The target is the ApeI dehydratase-like domain-containing protein.

Target sequence: MWYTIITAECNSDGAVVAQVTTDAQSSWFSGHFPGDPILPGIAQLHMVIACVEQVLQRQFVLKNLARVKFKKLIRPGHVLDIHAAAGKNENNYTFSIQHNDQQVCSGRLVLAPRKEQ

Starting binder sequence: MSEEFEEFAEMDDEEFEKFLKEVRKIIEKLEPRLQNREERFPALVILLALEDPDIDPEDFAELLRGIPGPFSHEVREIIKEILKRVEKRLKR

Predicted complex (target, then binder):
Amino acid sequence: MWYTIITAECNSDGAVVAQVTTDAQSSWFSGHFPGDPILPGIAQLHMVIACVEQVLQRQFVLKNLARVKFKKLIRPGHVLDIHAAAGKNENNYTFSIQHNDQQVCSGRLVLAPRKEQ
Amino acid sequence: MSEEFEEFAEMDDEEFEKFLKEVRKIIEKLEPRLQNREERFPALVILLALEDPDIDPEDFAELLRGIPGPFSHEVREIIKEILKRVEKRLKR
Repeated sequence: MWYTIITAECNSDGAVVAQVTTDAQSSWFSGHFPGDPILPGIAQLHMVIACVEQVLQRQFVLKNLARVKFKKLIRPGHVLDIHAAAGKNENNYTFSIQHNDQQVCSGRLVLAPRKEQ
Repeated sequence: MSEEFEEFAEMDDEEFEKFLKEVRKIIEKLEPRLQNREERFPALVILLALEDPDIDPEDFAELLRGIPGPFSHEVREIIKEILKRVEKRLKR
């Protein structure tokens, strides 16, 4: 498992707001520096999607990503604050990840429901 | 395999773009054969990032940096090669 969702809910503005912690025992430990493991960006995208899926109680397929930027490295055990909101197009989510009130990662994801409603 | 023949060669934009096209072909061939979500998601993200004309090499490297886990040998080797070439480009 890449991470653990601590909390995930829809706020009053309709955005997904979540707290996630990374698992220090995870196989996500990389061969970067032996004493300084780093969480890969793909895992960061995966946790955003998982938070959206949990709040909306629906499975999604990632259709596109855009404007993804990484500003800070994430180490195992950090608690991350995730915000994701659908824009005017319900499939387009703008997301951000913060740690200690500093932006770590941001971007846009196009998420389509796995099945028709 | 002797993929170290370009150890000190700097990679210009055209060579990098050609490399990314080859990576795309390999991943597209492999992605449908991957067995589980943890293997399919990284391959999917790589393919989608390759289609983003505005992604910086630094951000592309950060997507892939430190990916361990249950990936097939083929996917892991592709990821290693991507990171190696992206880092060469960032050293320019």

All structures and binding effects described here, however plausible, are computed rather than measured.

## Round 1: G69→V

Of the starting design, which serves as the template, and its G69→V variant, neither is predicted to be the better binder. G69, in a binder loop, only grazes target S27, and valine makes similarly marginal contact with target W28. The added side chain probably buries too little surface to matter. The template keeps glycine.

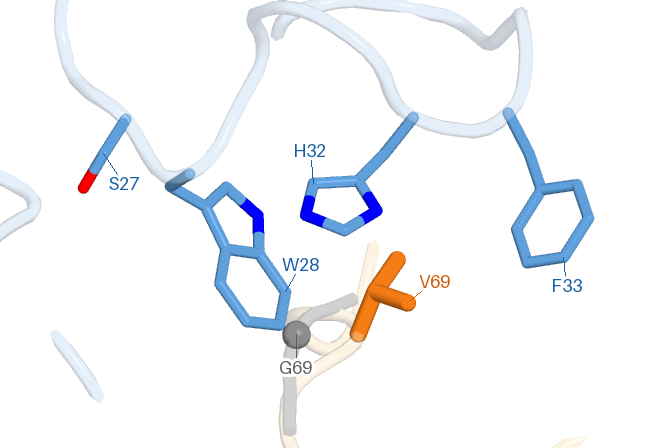
G69→V near target S27, W28 and F33, with the old side chain in gray, the new one in orange and target residues in blue. Here and below, any dashes link polar atoms that lie close in one sampled model; the text follows the consensus of the predictions, so the two can differ.

## Round 2: F41→M

Versus the template, the F41→M variant is predicted to be the weaker binder. F41, on binder helix 2, lies against a largely hydrophobic patch formed by target I42, L45, H46, I49 and L62. With methionine, the binder cannot be placed reliably. A flexible, slimmer side chain may cover this patch less well than a rigid aromatic ring, and F41 is retained.

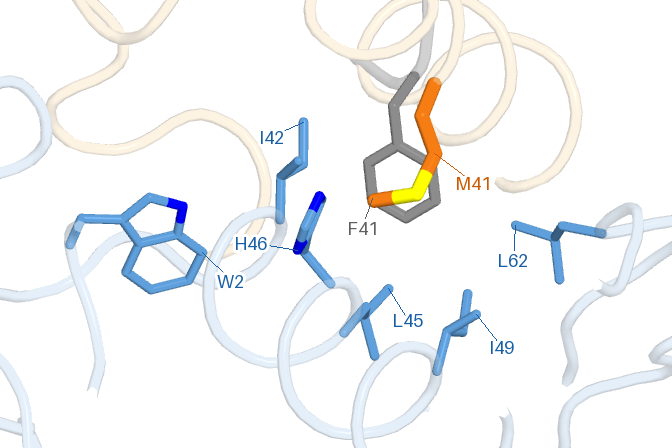
F41→M with target I42, L45, H46, I49 and L62.

## Round 3: L63→N

For the L63→N variant, the computed verdict is a severely impaired binder. L63, on binder helix 3, rests against target G41, L45 and F70 and shares a backbone hydrogen bond with target I42. The variant has no dependable bound model, but burying a polar amide on this nonpolar surface is likely to be costly. The substitution is discarded.

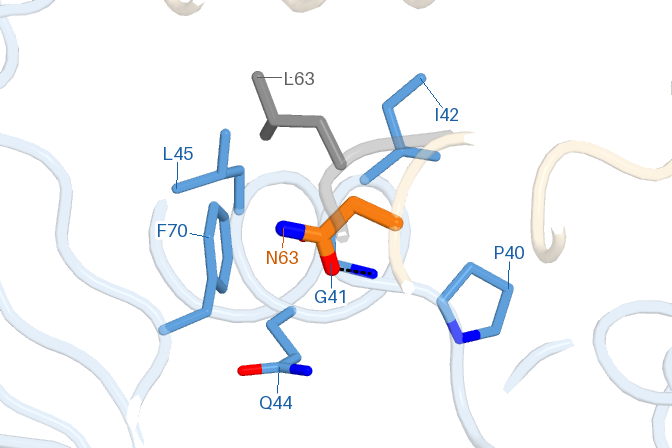
L63→N with target G41, I42, L45 and F70.

## Round 4: R37→M

With R37→M in place, predicted binding stays about level. R37, on binder helix 2, forms a salt bridge with target E53, whereas methionine finds no lasting partner. The bridge appears to contribute little here, as is common for ion pairs that compete with water. Arginine remains in the template.

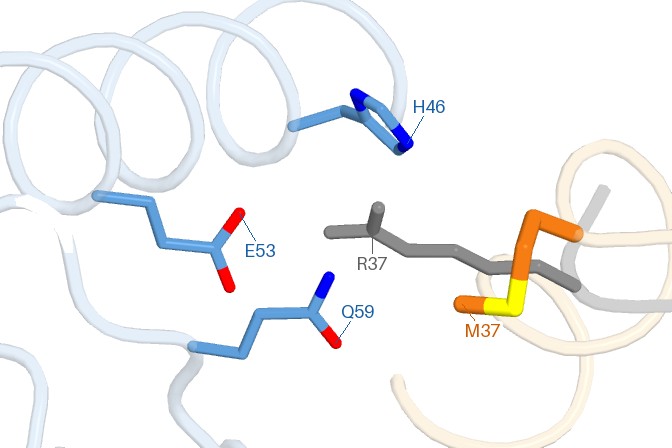
R37→M with target H46, E53 and Q59.

## Round 5: L63→Q

The modelled effect of L63→Q on binding is strongly negative. The binder's leucine fits against target G41, L45 and F70, while the glutamine variant yields no trustworthy arrangement of the complex. Glutamine reaches farther than asparagine yet also fares badly, which suggests that the polar amide is the shared problem. Leucine is kept.

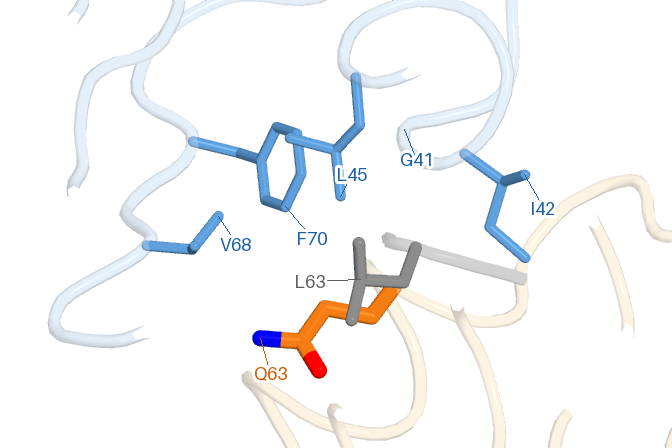
L63→Q, with the variant laid onto the earlier design's pose, beside target G41, I42, L45 and F70.

## Round 6: S72→P

For the S72→P variant, binding to the target is expected to improve. Position 72 lies in a binder loop, and neither serine nor proline touches the target consistently, so the contacts do not explain the gain. Proline restricts backbone rotation and may hold the loop in a shape suited to binding. The variant becomes the template.

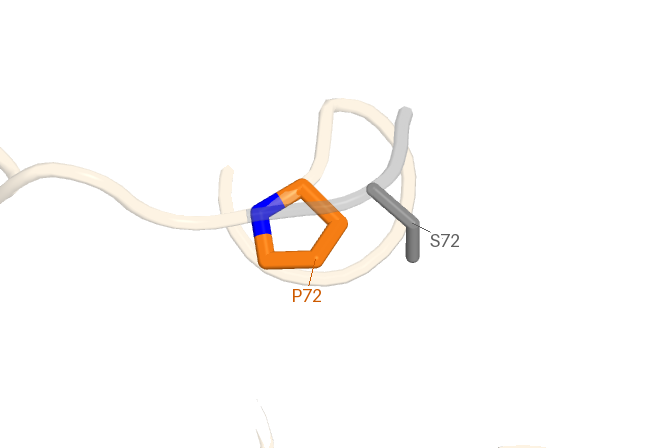
S72→P, with no target residue close enough to be drawn.

## Round 7: E7→A

Between the new template and its E7→A variant, the better predicted binder is the template. E7 sits in a loop near the binder's N terminus, and neither it nor alanine engages the target steadily. The contacts offer no explanation, although an indirect effect on the binder's fold or charge is possible. E7 is retained.

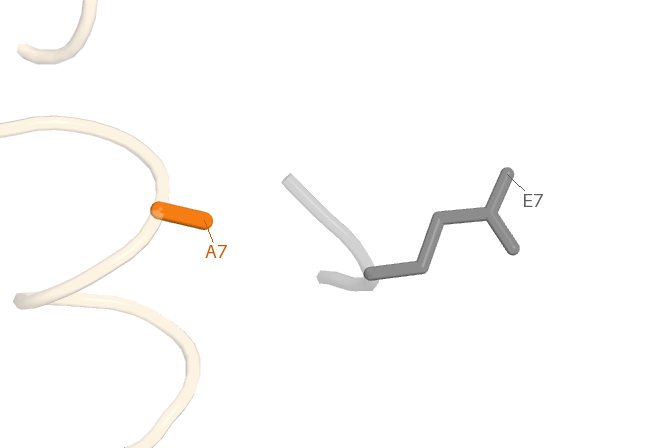
E7→A, with the old binder laid onto the new pose and no target residue near enough to show.

## Round 8: V45→F

Compared with the template, the V45→F variant is modelled as a much weaker binder. V45, one turn beyond F41 on binder helix 2, nestles against target I42 and L45. The variant's position on the target is uncertain. Since phenylalanine is also hydrophobic, the likely difficulty is size, with the ring crowding a space that suits valine. The template is unchanged.

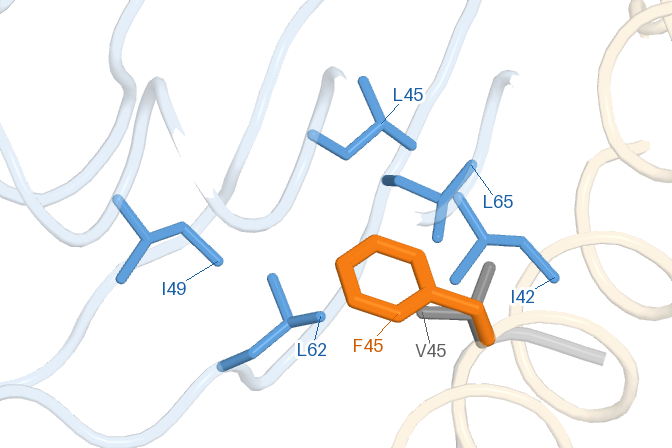
V45→F with target I42, L45, I49, L62 and L65.

## Round 9: L63→V

The prediction for the L63→V variant is an impaired binder. In the current template, binder L63 contacts target I42, L45 and F70 and has its backbone hydrogen bond to I42. Valine still meets target I42 and F70, but loses both L45 and the hydrogen bond.

The penalty is milder than with either amide. This suggests that nonpolar character preserves part of the interaction, while the full fit depends on leucine's reach and shape. L63 stays.

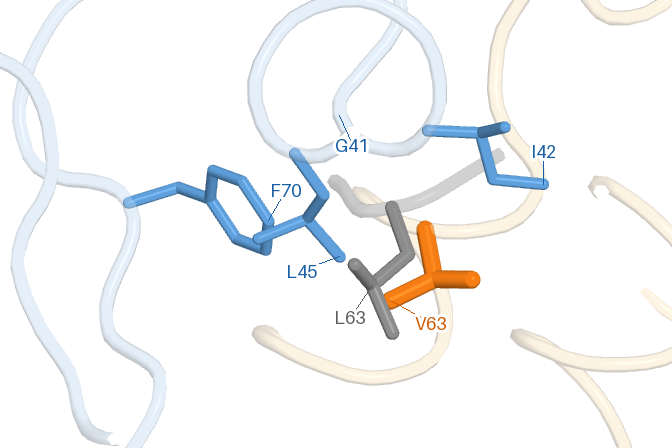
L63→V with target G41, I42, L45 and F70.

## Round 10: P42→D

With P42→D in place, computed binding falls sharply. The ring of P42, on binder helix 2, leans on target I42, and no reliable complex emerges with aspartate. A charge beside the target's isoleucine is probably unfavorable, though the loss of proline's backbone constraint may also contribute. Proline is kept.

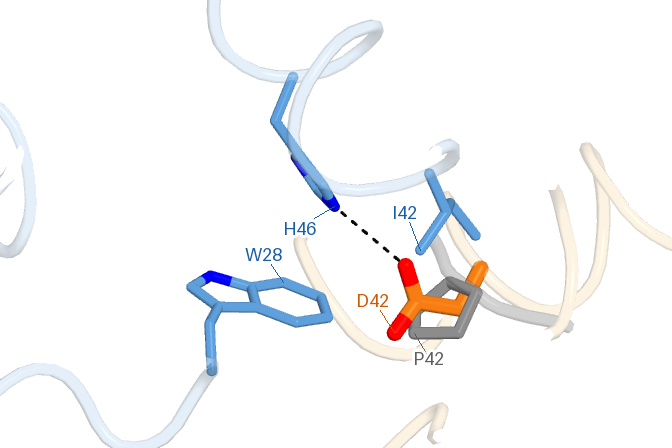
P42→D with target W28, I42 and H46.

## Round 11: R65→E

The predicted effect of R65→E on binding is negative and large. R65, in a binder loop, only brushes target I38 and P40, while glutamate settles against target F33. These contacts do not readily account for so large a loss. The charge reversal may disturb the loop, or the carboxylate may be poorly accommodated beside an aromatic ring. The template retains R65.

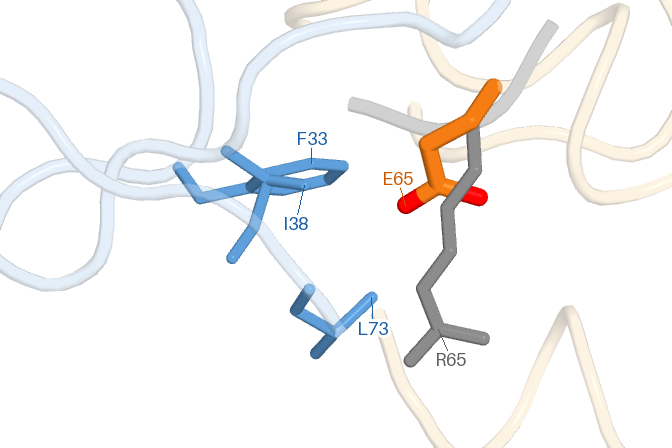
R65→E with target F33, I38 and L73.

## Round 12: L63→A

For the L63→A variant, modelled binding deteriorates greatly. Binder L63 spans target I42, L45 and F70, whereas the alanine variant cannot be positioned with confidence. Alanine is nonpolar, but its methyl group presumably leaves most of that space empty. Together with the asparagine, glutamine and valine results, this points to a need for both hydrophobicity and sufficient bulk. Leucine is again retained.

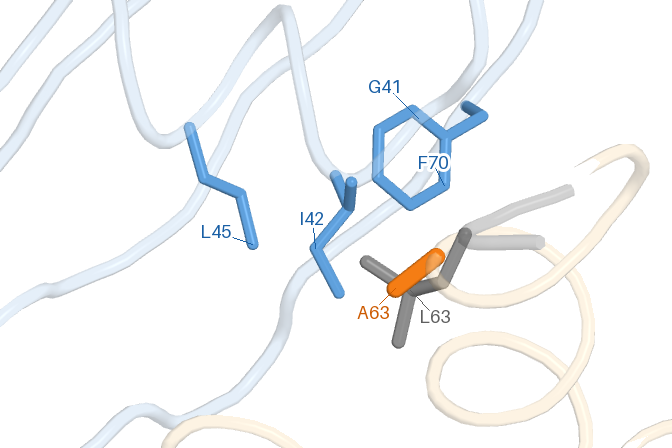
L63→A with target G41, I42, L45 and F70.

## Round 13: E62→Q

Of the template and the E62→Q variant, the better predicted binder is the variant, by a wide margin. At this position on binder helix 3, both residues lie against target F70 and form a backbone hydrogen bond with target G41. Glutamine has nearly the same shape as glutamate but no charge, so it may be easier to withdraw from water beside the aromatic ring.

Elsewhere, binder R37 gains a hydrogen bond to the backbone of target F60 and binder F71 comes to rest on target I42, while binder F41 loses contact with target L62. These shifts may also play a part. E62→Q joins S72→P in the template.

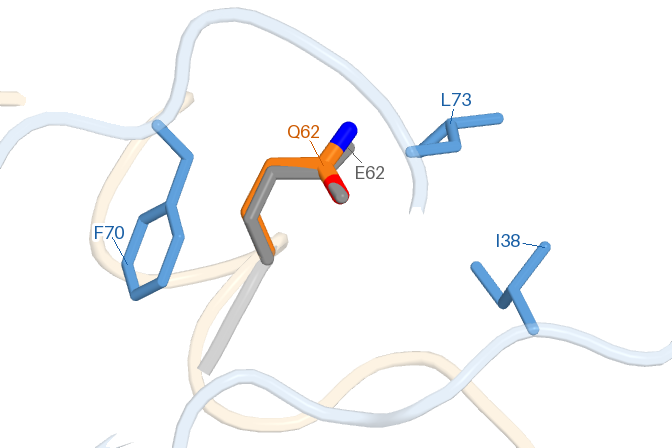
E62→Q with target I38, F70 and L73.

## Round 14: D54→E

Versus the updated template, the D54→E variant is expected to bind about equally well. D54, in a binder loop, has no persistent target contact, and the longer glutamate only just reaches target R67. Binder E38 also picks up packing against target H46. The substitution preserves the charge and seems too peripheral to matter, and it is not carried forward.

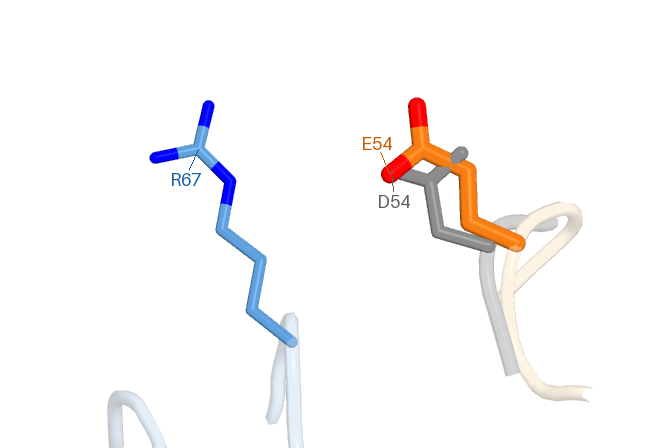
D54→E with target R67.

## Round 15: D56→G

The computed verdict on the D56→G variant is a greatly impaired binder. D56, in a binder loop, forms a salt bridge with target K69, while glycine makes no stable contact. Binder D54 gains a backbone-mediated hydrogen bond to that lysine, apparently without compensating.

More distant interactions also disappear: binder R37 loses its hydrogen bond to target F60, and binder I67 and F71 leave target F33 and I42, respectively. The missing charge and glycine's flexibility may both alter how the binder sits. D56 is kept.

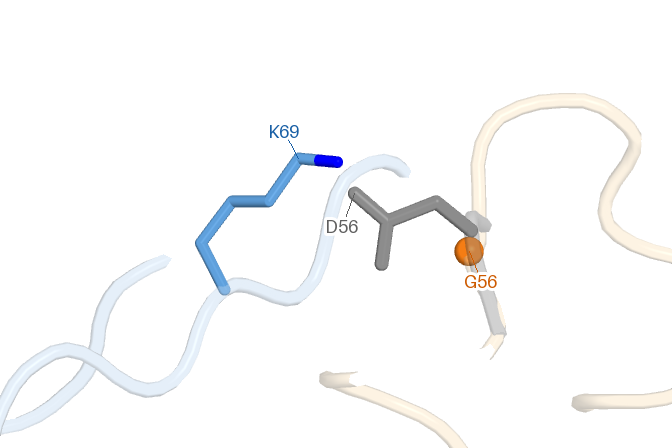
D56→G with target K69.

## Round 16: F71→L

With F71→L in place, predicted binding falls. F71, in a binder loop, lies against target W2 and I42, and leucine maintains neither contact, probably because it lacks the ring's reach and flat surface.

Binder I67 shifts from target F33 to P40 and I42, and binder F41 regains target L62. However, the hydrogen bonds from binder R37 and E38 to target F60 and H46, respectively, are lost. The template keeps F71.

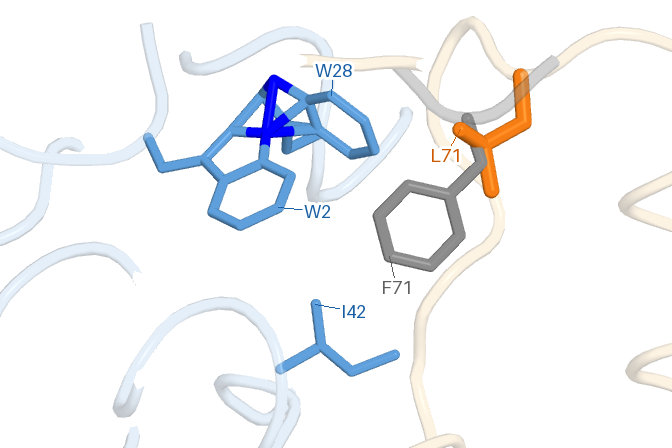
F71→L with target W2, W28 and I42.

## Final design

The best design carries S72→P + E62→Q and is predicted to bind far better than the starting design, with a confidently modelled interface.

Final binder sequence: MSEEFEEFAEMDDEEFEKFLKEVRKIIEKLEPRLQNREERFPALVILLALEDPDIDPEDFAQLLRGIPGPFPHEVREIIKEILKRVEKRLKR

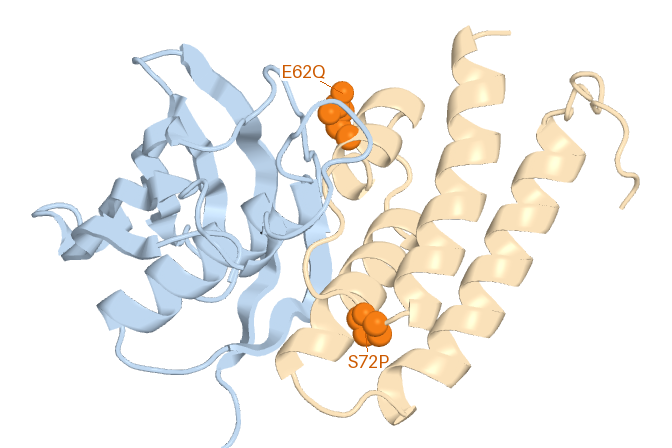
The whole final complex, with the target in pale blue, the binder in pale orange and the side chains from S72→P + E62→Q as orange spheres.

## What the target wants from a binder

The predictions favor a closely fitted hydrophobic surface over target I42, L45 and F70. On the binder, this means an aromatic ring at 41, proline at 42, a compact valine at 45 and leucine at 63. In the final model, binder L44 and L48 extend this surface to the target strand around L62, and binder I67 meets target W28, F29, F33 and P37, although these binder positions are untested.

Around this core, the predictions favor a binder with neutral glutamine at 62 beside target F70, aspartate at 56 paired with target K69, and phenylalanine at 71 against target W2 and I42. Binder D59, also untested, pairs with the same lysine. Binder P72, R65 and E7 are preferred over the alternatives tried, for reasons the contacts leave open, while positions 37, 54 and 69 tolerate the substitutions examined.

The binder changes to avoid most, judging by predicted binding, are a polar or very small residue at 63, a bulky ring at 45, a negative charge at 42, 62 or 65, and glycine at 56. Even the nonpolar replacements F41→M, L63→V and F71→L are disfavored, which suggests that this target requires matching shape as well as hydrophobicity.